# Recognizing a greasy patch among acidic residues on a carrier domain

A hydrophobic patch surrounded by carboxylates poses a double problem. A partner must cover the nonpolar surface closely enough to exclude water, while leaving the nearby charges either solvated or paired. Here such a site belongs to a carrier domain-containing protein from Actinomycetes, and the partner is a 91-residue minibinder.

Target sequence: MADHRTAGVDLEDLRALLAEELELPVEEVTDEAHLKDDLDVDSLTAMEVAVQIEKKYRIKIDEAEIPNLTSLTAIHRLVTAKVGAT

Starting binder sequence: MIYRIRDGGYALIMVLRGDRLEVYFLDKKGVLYKKYDRPAKSKLSKRLLKLFDRKGEEVEESDVGIEGVPDVENPDEALKNFWRFYKRLVQ

A model of the two together, with the target as the first chain:
């Protein structure tokens, strides 16, 4: 029996959510692609993505954390921490 | 056509301009920030059109002063204010 109790947030599930909300091919949403600088995401689209993440994972994203939602890996880190704290 | 939603001294202004939808955020100091500019047929544009149809009031372009608004980078504080406003709006 594995002692790996690392039931974290699936990165690929999160990638798929981002790709759907951004209306981009999933392969363009790379791990480190910067939403604003690399993917040309506007502020309102980013806010809606945050709302969809809150709904999917049943978490609350604090306003202080919003500027840090810069890439898939940054978002995955935040969501993982929030899910682990509930 | 132009719709406006006001709340708590802030406003969100939607402009349908040809086949594109633009959204602007007006802060309490009267500073206008462009927050959205995508095809009107896109998924989020359709959701915004429904939202403004439900909660918005139609206004004249002269009432909101959006001509000549520069694209301004949103500082962190304006982004936090926008998040707080947007969350109230879409709940």

Every verdict on binding below is a prediction drawn from a modeled interface, so structures and outcomes alike are computed rather than measured.

The target's helices display L44, M47, A50, V51, I66 and P67 among the acids E20, E21, E23, D42, E48, E54 and E63. The starting binder meets them with two helices, its third and fourth strands, and a loop. Each trial edits the working design, meaning the best-ranked binder so far, and is compared with it.

## Trial 1: E73K and R84M

Computed against the starting design, E73K with R84M is strongly negative for binding. Binder loop residue E73 ordinarily pairs with target K36, and R84, on the binder's second helix, with target E63. The edits reverse one charge and remove the other, and no reliable pose results. Repulsion between the lysines is plausible, but neither edit is tested alone. Both are dropped.

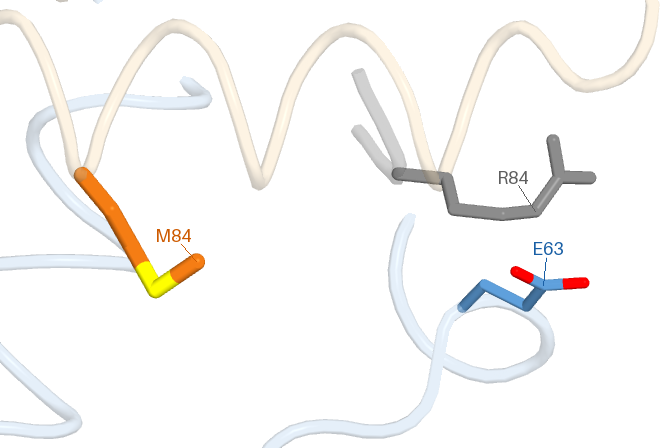
R84M near target E63, with the variant laid onto the earlier pose, the old side chain gray, the new one orange and the target residue blue. The close-ups each come from a single predicted structure, whose polar contacts are dashed; the text counts only contacts that most of the models share.

## Trial 2: S42T and L48K

As the model sees it, S42T with L48K is a large loss for binding. In the working design, loop residue S42 only grazes target E23, while L48, on the first helix, rests against target L44. The variant cannot be placed with confidence and is discarded. A charge at a hydrophobic contact seems a likelier cause than threonine's extra methyl group.

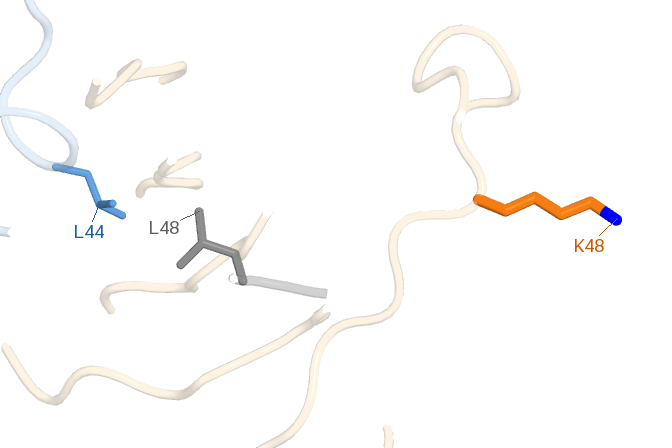
L48K near target L44, with the variant laid onto the earlier pose.

## Trial 3: Y36L, R84Q and K87T

For Y36L, R84Q and K87T, the predicted consequence is that binding worsens greatly. Binder Y36, on the fourth strand, covers target D42 and L44, and the second helix's R84 and K87 pair with target E63 and E54. Losing a ring and both charges leaves no trustworthy pose, and the costs cannot be separated. The starting design stays.

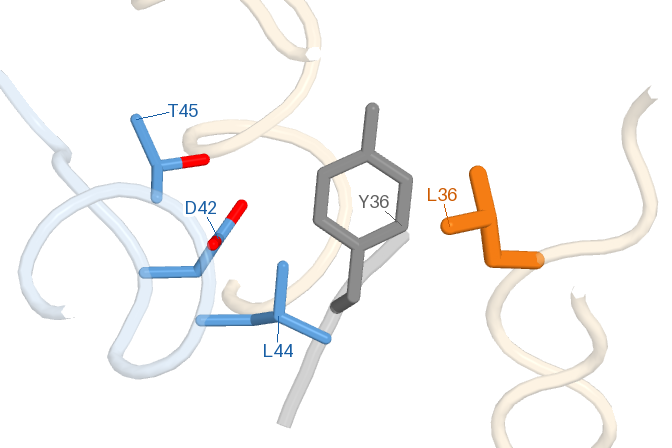
Y36L near target D42, L44 and T45, with the variant laid onto the earlier pose.

## Trial 4: Y86L

Computed against the working design, Y86L is negative for binding. From the binder's second helix, tyrosine spans target L44, M47 and V51 and hydrogen-bonds to target E48. Leucine retains only target L44 and M47. Elsewhere, binder K43 loses its salt bridge to target E20, and binder L44 parts from target E48. Tyrosine stays, apparently suited to this boundary because its ring covers nonpolar surface while its hydroxyl reaches an acid.

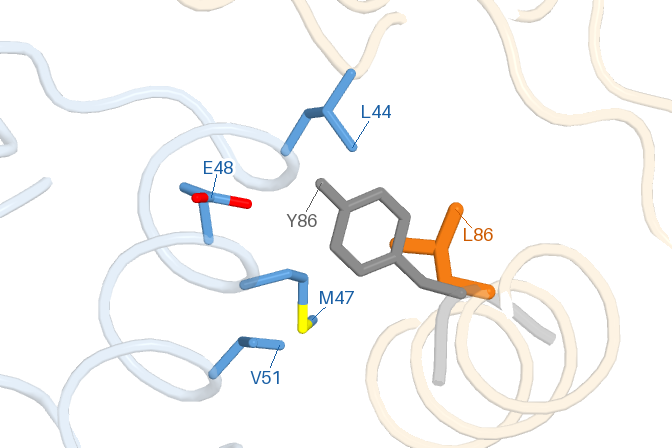
Y86L with target L44, M47, E48 and V51.

## Trial 5: D63E

In the model's view, D63E is a gain for binding. This binder loop position makes no persistent contact with the target as either aspartate or glutamate. The edit adds a methylene group and preserves the charge, and the contacts do not explain the benefit. D63E enters the working design.

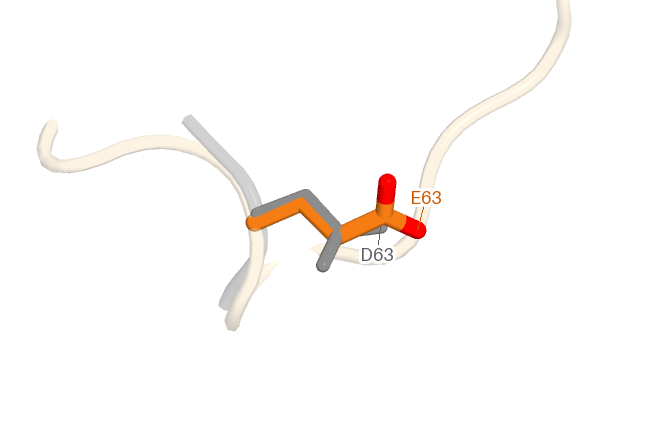
D63E on the binder, with no target residue close enough to draw.

## Trial 6: E73D, W83M and Y86K

With E73D, W83M and Y86K, predicted binding worsens sharply. Binder W83, on the second helix, normally lies against target M47, A50, V51, E54, E63 and I66 and hydrogen-bonds to the backbone of target I61. Methionine can reproduce neither that breadth nor that bond. The other edits replace binder Y86 with a charged chain and shorten the acid facing target K36. No dependable pose emerges, probably because both rings are gone, and the edits are dropped.

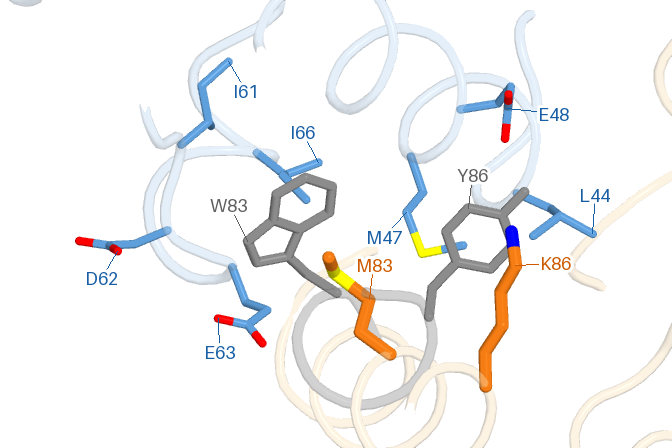
W83M and Y86K with target residues including L44, M47, E48, I61 and I66.

## Trial 7: N74Q and K87L

The computed outcome of N74Q with K87L is flat for binding. Binder loop residue N74 hydrogen-bonds to target S43, which glutamine merely brushes. Binder K87 forms a salt bridge with target E54, whereas leucine only skims target V51 and E54. Neither polar link seems essential, perhaps because water competes well for such partners. The working design is unchanged.

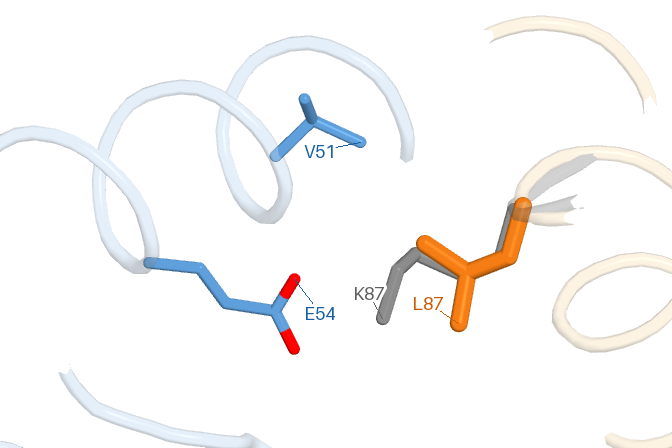
K87L with target V51 and E54.

## Trial 8: F82I, K87R and V90Y

As modeled, F82I, K87R and V90Y, all on the second helix, are a loss for binding. Binder F82 covers target S43, L44 and M47, but isoleucine reaches only the methionine. Binder R87 keeps the bridge to target E54 yet approaches the like charge of target K60. Binder Y90 preserves valine's contact with target V51 and adds a hydrogen bond to target E48.

Elsewhere, binder R38 gains a hydrogen bond to target T45, while binder L44, N74 and L79 lose their links to target L44, S43 and P67, respectively. Thinner packing and repulsion may outweigh the new bonds. None of the edits is kept.

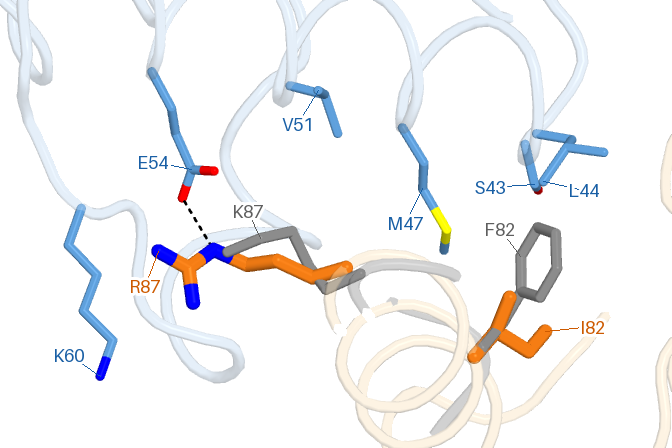
K87R and F82I with target S43, L44, M47, V51, E54 and K60.

## Trial 9: S42R, W83R and K87Y

For S42R, W83R and K87Y, the prediction is that binding worsens greatly. The edits add a charge to the binder loop near target E23, replace the broad indole with arginine, and remove the salt bridge to target E54. The variant has no credible pose and is set aside. Although the target is acidic, arginine probably fits poorly on the largely nonpolar surface that tryptophan covers.

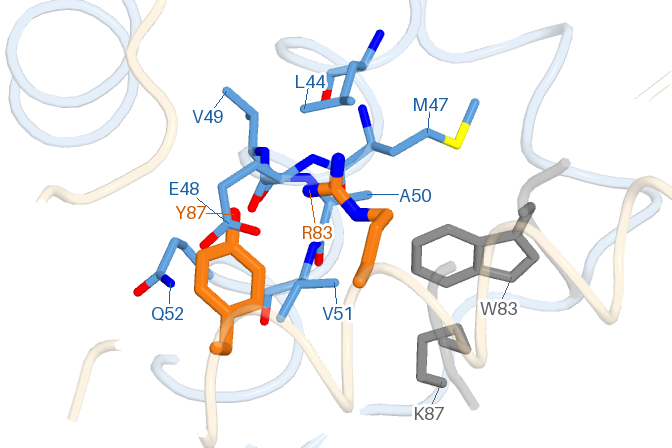
W83R and K87Y laid onto the earlier pose, with target residues including M47, E48, A50 and V51.

## Trial 10: L26E

Computed against the working design, L26E is flat for binding. Neither side chain at this third-strand position engages the target steadily. The hydrogen bond from binder N74 to target S43 disappears, again suggesting that it is dispensable. The edit is not carried forward.

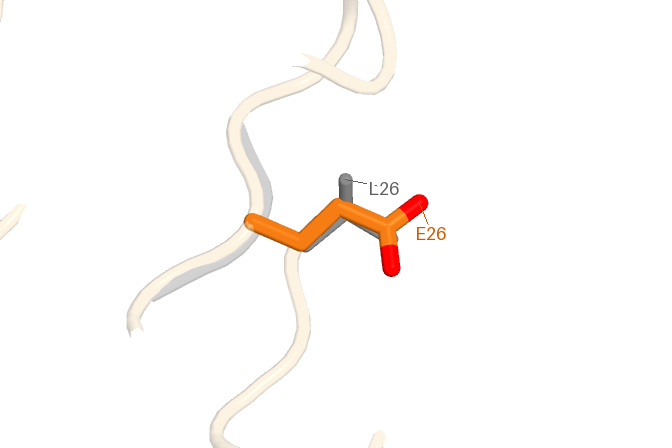
L26E on the binder, with no target residue close enough to draw.

## Trial 11: Y36H, F82N and Y86R

As the model sees them, Y36H, F82N and Y86R are a large loss for binding. Each of the original binder rings touches target L44, and each replacement is more polar. Dismantling the hydrophobic enclosure around that leucine is a reasonable explanation, although no reliable pose is available to confirm it. The working design keeps its rings.

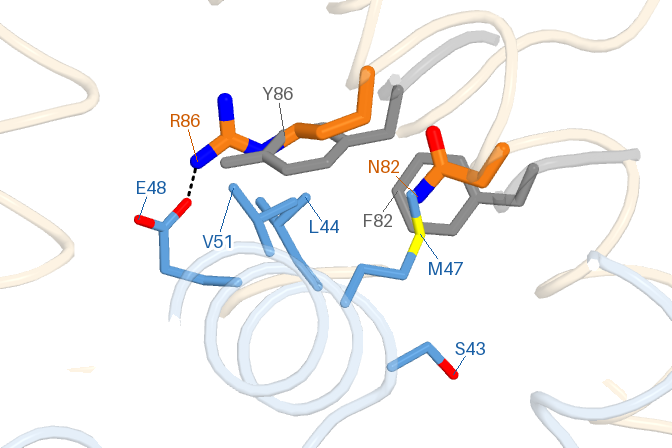
Y86R and F82N with target S43, L44, M47, E48 and V51.

## Trial 12: R47N and R84M

With R47N and R84M, predicted binding improves. Binder R47, on the first helix, forms salt bridges with target E21 and E48, whereas asparagine makes no lasting contact. At binder position 84, methionine lies against target E63 in place of an ion pair. Exposed salt bridges may repay little of the cost of desolvating and ordering arginine, but the contacts alone do not explain the gain.

Both edits are carried forward. The presence of R84M here points toward E73K as the main liability in trial 1.

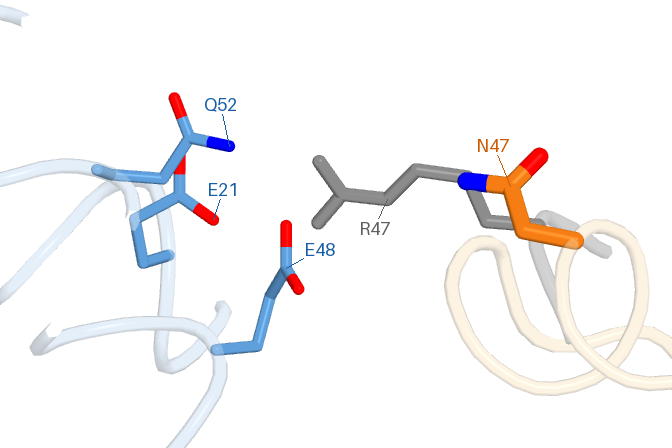
R47N with target E21, E48 and Q52.

## Trial 13: R38K

The computed outcome of R38K is negative for binding. Both residues reach from the binder's fourth strand to form a salt bridge with target D42, so the contacts do not account for the difference. Arginine's broad guanidinium group may offer better hydrogen-bond geometry than lysine's amine. Arginine is retained.

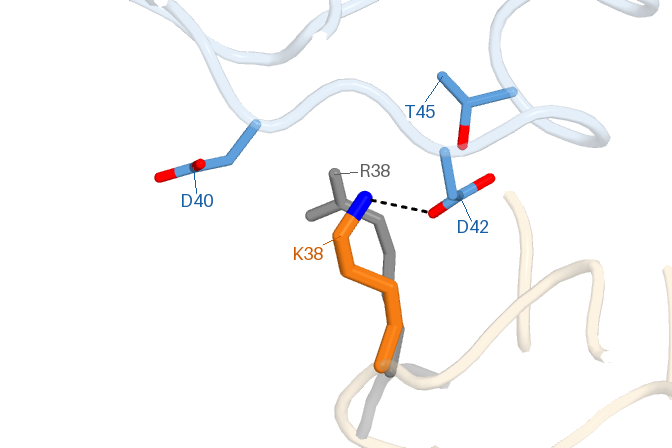
R38K with target D40, D42 and T45.

## Trial 14: L79Y, F82V and M84H

In the model's view, L79Y, F82V and M84H are a loss for binding. On the binder's second helix, Y79 touches target M47, I66 and P67 as leucine does, and H84 adds a hydrogen bond to target E63. Binder V82, however, gives up target S43 and L44 and keeps only M47. Binder L44 also loses target L44, and binder D76 and K80 lose target P67.

The resemblance to trial 8 suggests that a β-branched residue serves binder position 82 poorly, though neither trial isolates it. The edits are dropped.

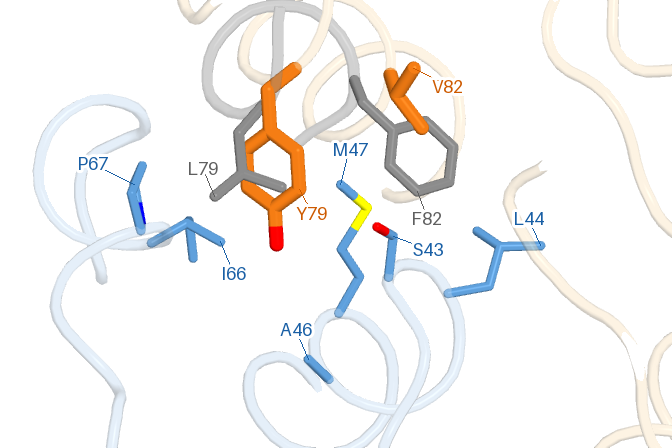
L79Y and F82V with target S43, L44, A46, M47, I66 and P67.

## Trial 15: Y36F and K43Y

For Y36F with K43Y, the predicted consequence is that binding worsens greatly. Binder F36 still covers target D42 and L44. On the first helix, binder K43 by now only brushes target E20 and E23, and tyrosine brushes just the latter. Farther away, binder L79 and K87 lose their packing against target I66 and E54.

These modest shifts hardly explain so large a fall. Removing a positive charge beside acids may matter, as may removing the hydroxyl at binder position 36. Neither edit is kept.

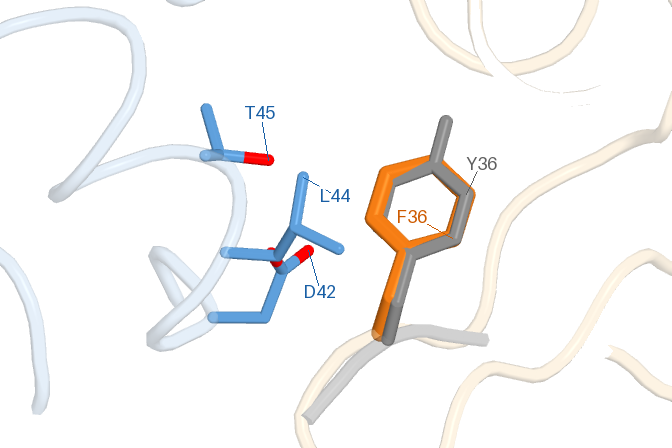
Y36F with target D42, L44 and T45.

## Trial 16: K35V, N74I and F82Q

Computed against the working design, K35V, N74I and F82Q are positive for binding. On the binder's fourth strand, V35 preserves the backbone-to-backbone hydrogen bond with target L44 and leans on that leucine, where lysine leans on target S43. Binder I74 cannot hydrogen-bond to target S43 as asparagine does, but binder Q82 now does so while still touching target M47.

Packing is lost from binder positions 44 and 82 to target L44, from binder L79 to target I66, and from binder K87 to target E54. The edits plausibly compensate for one another, with glutamine taking over the hydrogen bond and valine, a good strand former, covering the leucine. All three are carried forward.

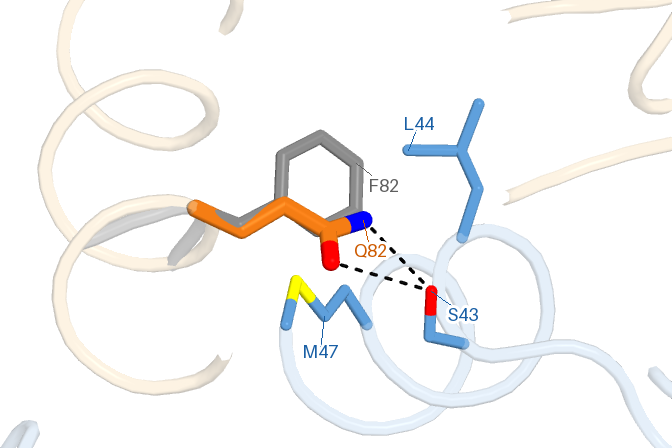
F82Q with target S43, L44 and M47.

## Trial 17: L79I, W83Y and Q91M

As modeled, L79I, W83Y and Q91M are a loss for binding. Binder Y83 keeps much of tryptophan's packing and hydrogen-bonds to target E54, but loses target V51 and the bond to the backbone of target I61. Binder I79 sits more firmly on target M47 and I66 than leucine does, and binder Y86 gains packing against target E48. At the binder's terminus, M91 gives up a faint contact with target E54. The missing indole is the likeliest cause, and the edits are dropped.

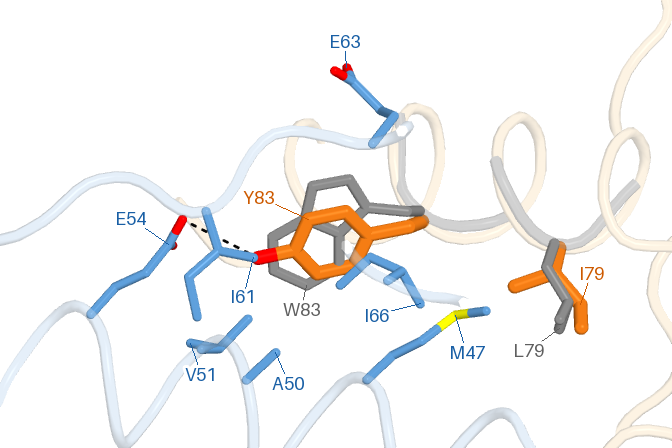
W83Y and L79I with target M47, A50, V51, E54, I61, E63 and I66.

## What this target wants from a binder

The best design of the series is that of trial 16, carrying K35V, R47N, D63E, N74I, F82Q and R84M. Its predicted binding ranks far above that of the start, and its interface is modeled with confidence.

Final binder sequence: MIYRIRDGGYALIMVLRGDRLEVYFLDKKGVLYKVYDRPAKSKLSKNLLKLFDRKGEEVEESEVGIEGVPDVEIPDEALKNQWMFYKRLVQ

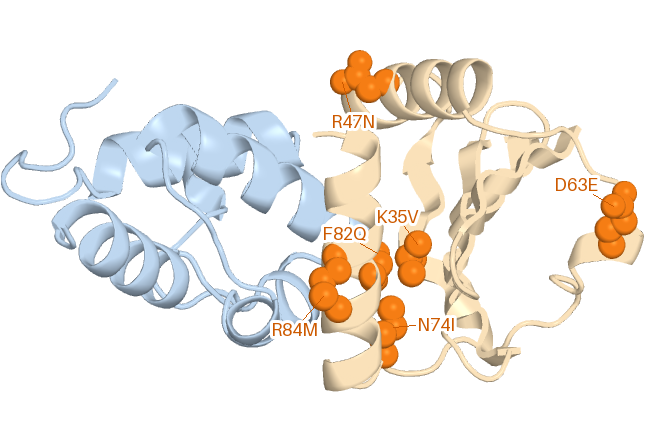
The whole final complex, with the target pale blue, the binder pale orange and the side chains that differ from the start as orange spheres.

The predictions favor large aromatic residues that also make hydrogen bonds at the center of the site. Binder W83 covers the surface around target M47 and bonds to the backbone of target I61, while binder Y86 links the nonpolar patch to target E48. Every variant replacing either ranks lower, though only Y86 is tested alone. Target L44 is best surrounded by nonpolar groups, here from binder V23, V35, Y36, L48 and Y86, with a backbone hydrogen bond from V35. At binder position 82, glutamine is favored in the company of V35 and I74.

Around the rim, the predictions are selective about charge. They prefer arginine to lysine at binder position 38, which pairs with target E23 in the final model and with target D42 earlier. Combined edits also suggest keeping binder K43 near target E21 and E23, and binder E73 opposite target K36. The salt bridges from binder positions 47, 84 and 87 appear dispensable.

The predictions disfavor charged residues at binder positions 48, 83 and 86, smaller substitutes for W83 and Y86, and variants with isoleucine, valine or asparagine at binder position 82. In these models, an added hydrogen bond at the rim does not reliably make up for lost cover at the hydrophobic center.